# Shaping a minibinder against an acyl dehydratase

A tryptophan sits in a loop just beyond a helix of our target, an acyl dehydratase from Actinomycetes. The site runs from this bulky ring across a helical surface to a β-strand that offers backbone hydrogen bonds.

Target sequence: MSASTGETTAISAGDELPAFDVRPDPVQLFCYSAITWNPHRIHYDAPYARDVEGYDDVLVHGPLMGSWLMRLCEAWARPWGRVTSMTYRTTTSVHPGTPLTVGGVVTRGGDAPEAEIWVALPDGTRATQGSVSAVRTGGADAAGHTDVTDDRPDGGQQR

Starting binder, 85 residues: MSVEEIEKIMAEQRRKLQEALEAGNEEEMEKIIEEYVKKLSGDGKPRLTPYEIRFALSVMLSGLYDDSVTIKFPPGDDFYEFEYN

Predicted starting complex, target first:
Amino acid sequence: MSASTGETTAISAGDELPAFDVRPDPVQLFCYSAITWNPHRIHYDAPYARDVEGYDDVLVHGPLMGSWLMRLCEAWARPWGRVTSMTYRTTTSVHPGTPLTVGGVVTRGGDAPEAEIWVALPDGTRATQGSVSAVRTGGADAAGHTDVTDDRPDGGQQR
Amino acid sequence: MSVEEIEKIMAEQRRKLQEALEAGNEEEMEKIIEEYVKKLSGDGKPRLTPYEIRFALSVMLSGLYDDSVTIKFPPGDDFYEFEYN
Repeated sequence: MSASTGETTAISAGDELPAFDVRPDPVQLFCYSAITWNPHRIHYDAPYARDVEGYDDVLVHGPLMGSWLMRLCEAWARPWGRVTSMTYRTTTSVHPGTPLTVGGVVTRGGDAPEAEIWVALPDGTRATQGSVSAVRTGGADAAGHTDVTDDRPDGGQQR
Repeated sequence: MSVEEIEKIMAEQRRKLQEALEAGNEEEMEKIIEEYVKKLSGDGKPRLTPYEIRFALSVMLSGLYDDSVTIKFPPGDDFYEFEYN
């Protein structure tokens, strides 16, 4: 049901973000290394990852998981606002071929909501964890139309 | 495809991306990346989503590969701003 874009969506602590699954594969990891100019062999060279670095297999990149978290956060905020900040940290090695869940839960509701976010292994371990801050804009999304009294990054806005 | 062949492909495409970056041509950079991903996949299939490609461009421009990152989203900006934690 596509409601009008003017409808206000309530955002409450405990609400779940629109979770999704991913299942990275070694070809995807190689492609990601190539386009980010990341030459570290731990991401695409399984014998090296095992025999030199001691991992069980090649590693999924932190920034690739960050891109999935960003997709989650933007899908969450787009109906009512925009994401203002996201933080993530990878604490557990993630290998290709494992189905992963990208999810989150609102920790503070209202007009400046916040959520905890994660990339989880099948056993529930949150291999990448983070948080997101957003603001309600009432569905207005025109870039550059926000007046100067709107919230914006403190002193650090630059290109 | 062997590791050596992969590394050779990576080196060949880096030059093209550097030229497009120096020219400030983001559309050409995205086009080069899309073609490059197809070549590297070996089967012509896209292995990264457009979202993953655009995020990757932001990572490349920032130089940040850290396991702990904060990202800011200024209003009206098409690129993410990355900061160390």

All structures here are computed, and each binding outcome is a prediction, not a measurement.

The binder's first two helices lie against target residues F30 to W37, and its third helix reaches target P63 to E74. Its first strand pairs with the target strand running from R82 to T90. Each design mutates the best binder so far, called the reference, and is compared with it.

## I6->V

Binder I6, in helix 1, packs against target F30. If you make I6->V, predicted binding stays about where it is. Valine still reaches F30, so the missing carbon seems dispensable. The starting binder remains the reference.

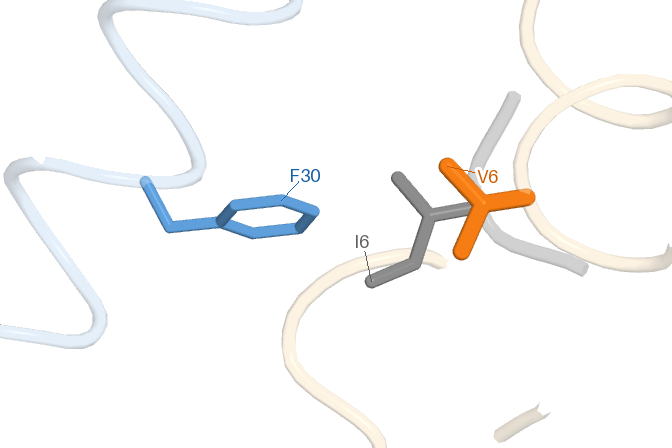
I6->V beside target F30, with the old binder overlaid on the new pose; in close-ups the old side chain is gray, the new one orange and target residues blue. Dashes in these pictures mark polar contacts in a single prediction; a bond that most other predictions lack is treated as absent in the text.

## V3->D and L40->T

Binder V3, in helix 1, grazes target Y44, while L40, in helix 2, rests on target F30 and C31. The verdict on the pair is essentially unchanged predicted binding. D3 finds no lasting partner, and T40 keeps only C31. The salt bridge from binder R47 to target D25 also disappears, so these losses appear tolerable in this combination. Neither mutation is kept.

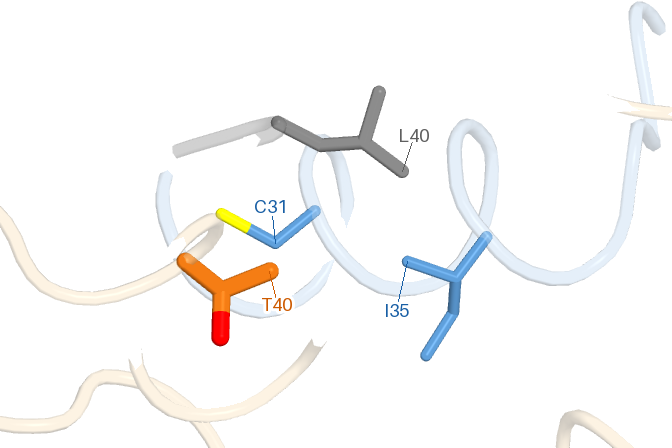
L40->T near target C31 and I35, with the old binder overlaid on the new pose.

## M10->E and L40->Q

Binder M10, in helix 1, covers target A34, and L40 lies on target F30 and C31. This variant shows a predicted loss of affinity and is dropped. The model cannot place it with confidence. Polar groups probably suit this nonpolar patch poorly, although the two mutations cannot be judged separately.

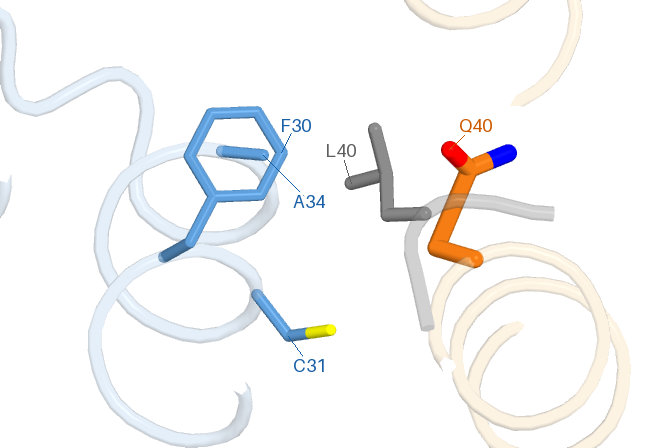
L40->Q with target F30, C31 and A34.

## F73->V

Binder F73, in strand 1, packs against target M70 and V83 through M86, while its backbone hydrogen-bonds to target R82 and T84. Variant F73->V behaves in the model as an improved binder and becomes the reference. Valine keeps those bonds and the packing on M70, V83 and T84, and binder I71 gains contact with target Y88. A small β-branched residue favors strand geometry and may let the paired strands settle together.

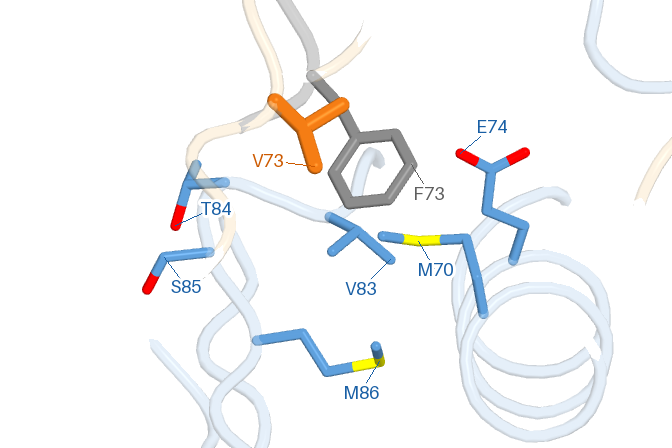
F73->V among target M70, E74 and V83 through M86.

## V37->I

Binder V37, in helix 2, sits against target C31 and I35. With V37->I, affinity will probably decrease, so valine stays. Isoleucine touches the same residues, but binder R47 loses its salt bridge to target D25. The extra carbon may nudge the neighboring loop.

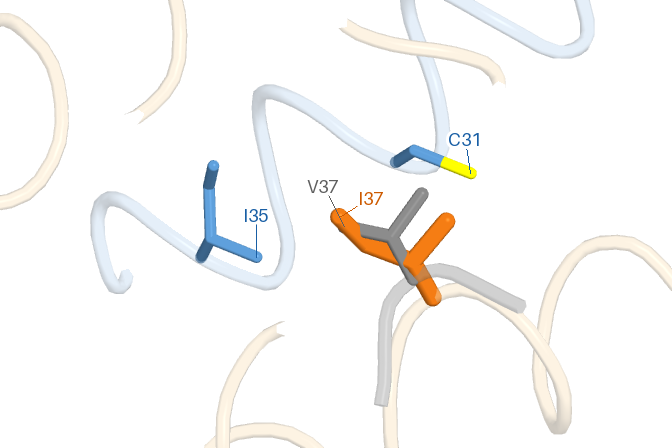
V37->I against target C31 and I35.

## V37->L

The same valine, lying on target C31 and I35, now becomes leucine. If you make V37->L, predicted binding goes down, and the reference stands. Leucine keeps both partners, but the R47 salt bridge is again lost, along with contacts from binder L48 and E52 to target Q28. Both larger residues fare worse despite different branching, which suggests limited room.

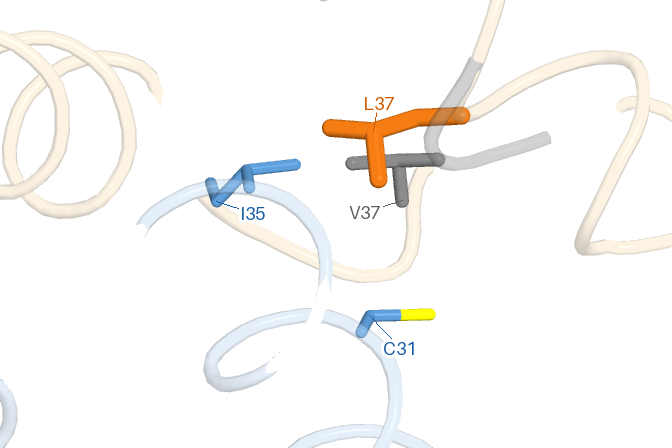
V37->L against target C31 and I35.

## R54->L

Binder R54, in helix 3, leans on P153 in the target's tail. The verdict on R54->L is reduced predicted binding, and arginine is retained. Leucine makes no stable target contact, and binder Y51 loses its packing on target M70. A long, charged side chain may better suit this acidic stretch of tail.

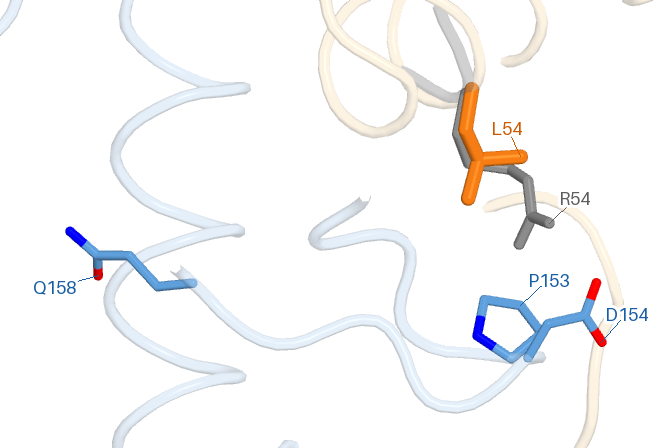
R54->L near target P153, D154 and Q158.

## L48->K

Binder L48, in the loop before helix 3, nestles among target Q28, Y32 and I35. Variant L48->K brings a large predicted loss of affinity and is discarded. No reliable pose emerges. The likely cause is the cost of putting a charge where leucine shields aromatic and aliphatic surface.

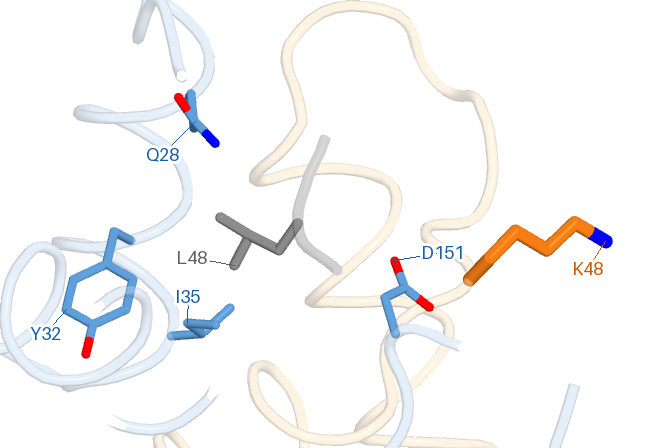
L48->K overlaid on the earlier pose, with target Q28, Y32, I35 and D151.

## E52->D

Binder E52, in helix 3, packs on target L64 and W68 and hydrogen-bonds to target Q28 and W68. Variant E52->D behaves in the model as a compromised binder and is set aside. Aspartate bonds to target S67 instead, and binder Y51 loses its bond to target E74. The charge is the same, so the shorter reach probably matters.

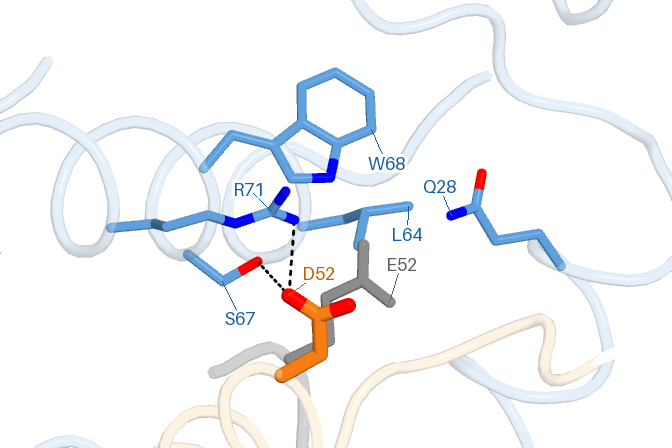
E52->D among target Q28, L64, S67, W68 and R71.

## R14->K and R47->Q

Binder R14, in helix 1, lies on target W37. Loop residue R47 pairs with target D25, packs on target V27 and C31, and makes a backbone hydrogen bond with target Q28. With both mutations, affinity will probably decrease, so neither is kept. The pose shifts, K14 leaves the tryptophan, and Q47 retains everything but the salt bridge. Losing arginine's broad, charged tip at either position could contribute.

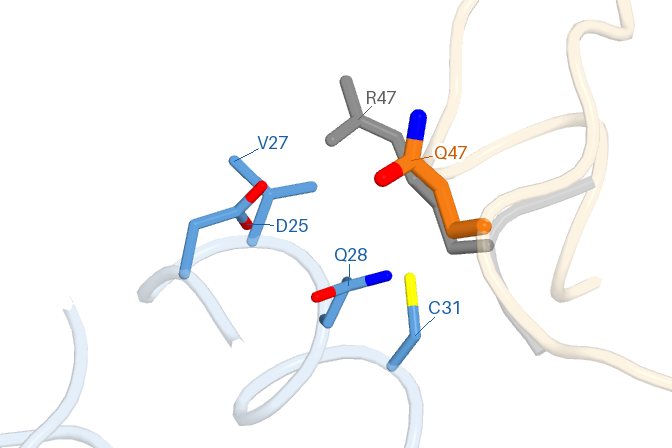
R47->Q with target D25, V27, Q28 and C31.

## I71->V

Binder I71, in strand 1, packs on target M70, M86 and Y88 and pairs its backbone with M86. If you make I71->V, predicted binding goes up, and this design becomes the reference. Valine preserves all these contacts, while binder T70 trades its hydrogen bond to target T87 for packing. A closer fit is plausible, but the contacts do not really explain the gain.

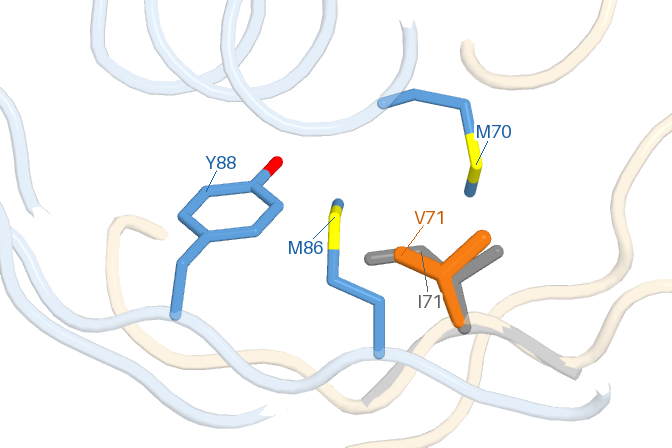
I71->V against target M70, M86 and Y88.

## M60->A

In the reference, binder M60 in helix 3 only brushes target I35 and T36. The verdict on M60->A is reduced predicted binding, so methionine stays. Alanine does pack on target T36 and W37, but binder V37 loses target I35. Methionine may fill space that supports the surrounding packing.

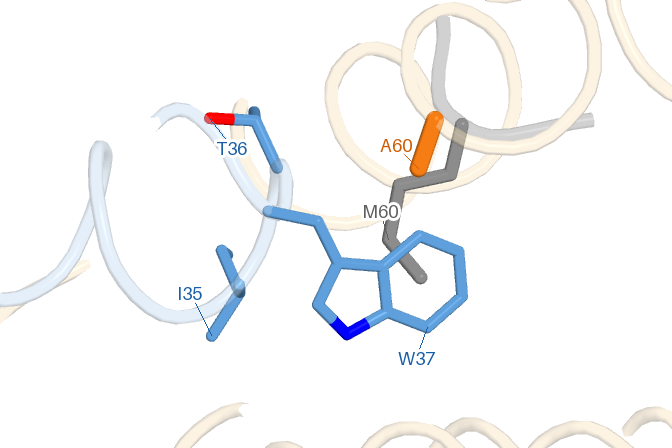
M60->A near target I35, T36 and W37.

## F82->Y

Binder F82, in strand 2, makes glancing contact with target Y88. Variant F82->Y gives a predicted loss of affinity and is not adopted. Tyrosine is just as distant a partner, while binder V71 loses its packing on target M86. Any effect of the hydroxyl is probably indirect.

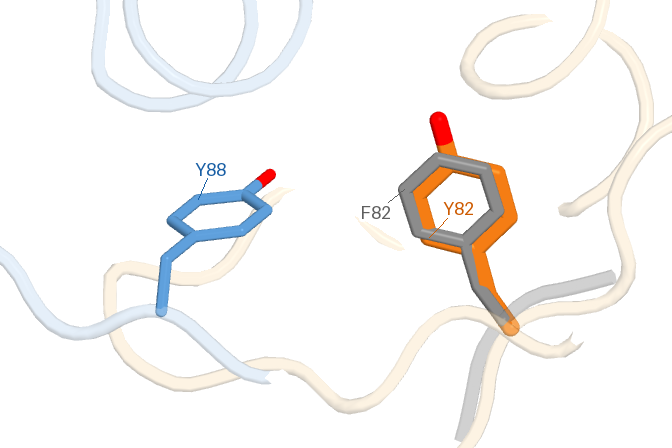
F82->Y beside target Y88.

## E52->K

Binder E52 rests on target L64 and W68 and hydrogen-bonds to the latter. Variant E52->K behaves in the model as a severely compromised binder, and glutamate stays. Lysine merely skims target Q28, S67 and W68, and the pose moves. It cannot accept a hydrogen bond from the tryptophan ring, and its charge may be unwelcome near target R71.

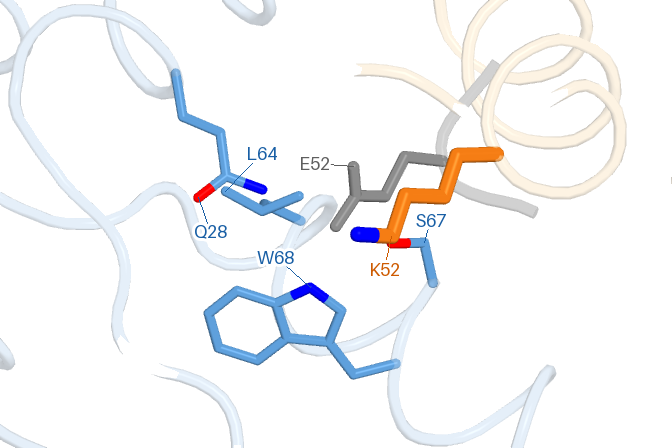
E52->K with target Q28, L64, S67 and W68.

## E52->Q and A56->L

Binder E52 engages target L64 and W68, and A56, a turn further along helix 3, touches target Y32. With E52->Q and A56->L, affinity will probably fall sharply, and the reference is unchanged. Q52 loses the bond to W68. L56 still meets Y32, but the pose shifts and binder L48 loses that residue. Lost charge, added bulk or both could be responsible.

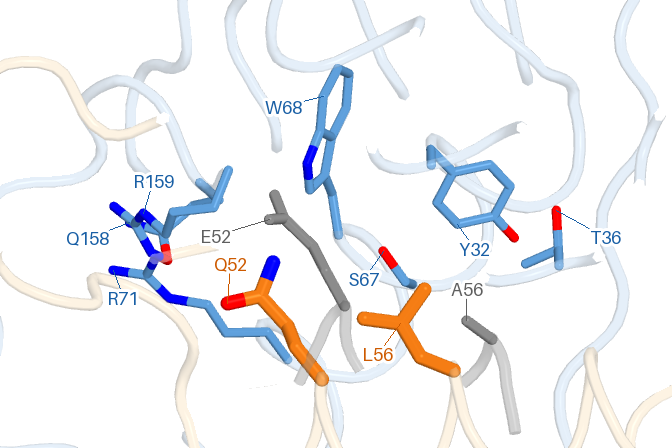
E52->Q and A56->L, with target residues including Y32, T36, S67, W68 and R71.

## S68->D

Binder S68, in strand 1, lies against target R89. If you make S68->D, predicted binding stays about the same, and the mutation is not kept. Aspartate adds a salt bridge to R89, but the cost of stripping water from the charges may cancel its benefit.

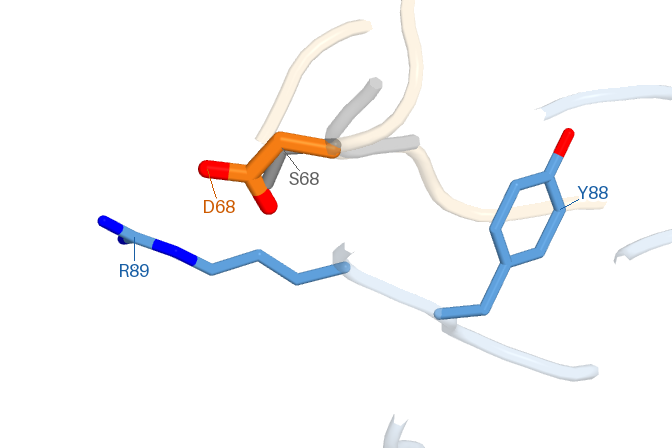
S68->D beside target Y88 and R89.

## I6->F and I33->N

Binder I6 touches target F30, and I33, in helix 2, touches target I35. The verdict on the pair is greatly improved predicted binding, making this the reference. F6 spans target F30, A34 and Y44, while N33 still packs on I35. Binder E7 and Q13 gain hydrogen bonds to target Y44 and W37, respectively. The larger ring may seat helix 1 more fully, but neither mutation is tested alone, so the credit belongs to the pair.

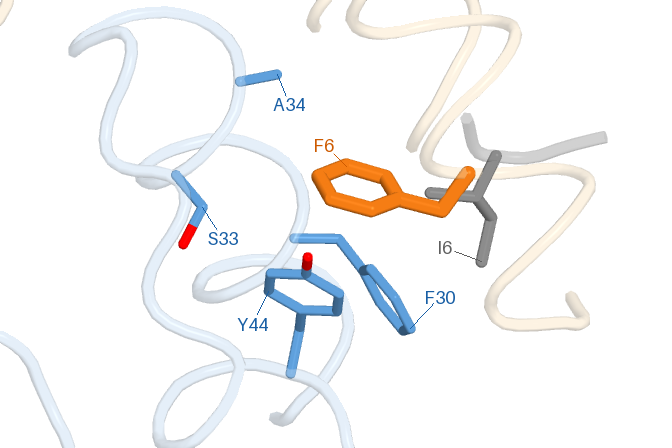
I6->F with target F30, S33, A34 and Y44, with the old binder overlaid on the new pose.

## The resulting binder

The best design carries I6->F, I33->N, I71->V and F73->V. Its modelled interface is confident, and its predicted binding is far better than that of the starting binder.

Final sequence: MSVEEFEKIMAEQRRKLQEALEAGNEEEMEKINEEYVKKLSGDGKPRLTPYEIRFALSVMLSGLYDDSVTVKVPPGDDFYEFEYN

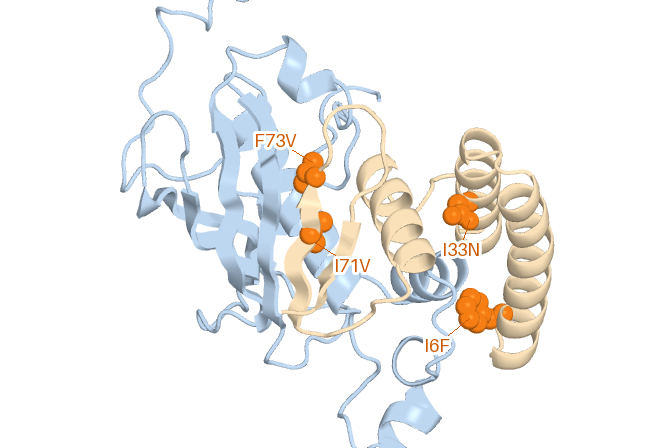
The whole complex, with the target pale blue, the binder pale orange and side chains that differ from the start as orange spheres.

## What this target wants

Along the target's strand, the predictions favor backbone pairing with compact valines at binder positions 71 and 73. On the helical surface they favor leucine at binder 48 against target Y32 and I35, and valine, rather than a larger residue, at binder 37 against target C31 and I35. Phenylalanine at binder 6, reaching target F30, A34 and Y44, is favored together with asparagine at 33.

The clearest polar preference is glutamate at binder 52, probably because it has both the length and the charge to engage target W68. The predictions also favor keeping binder R54, M60 and F82, and the R14 and R47 pair that meets target W37 and D25.

They argue against a charge at binder 48, polar residues at 10 and 40 together, and shortening or reversing the charge of E52. An added salt bridge to target R89 brings no clear predicted benefit.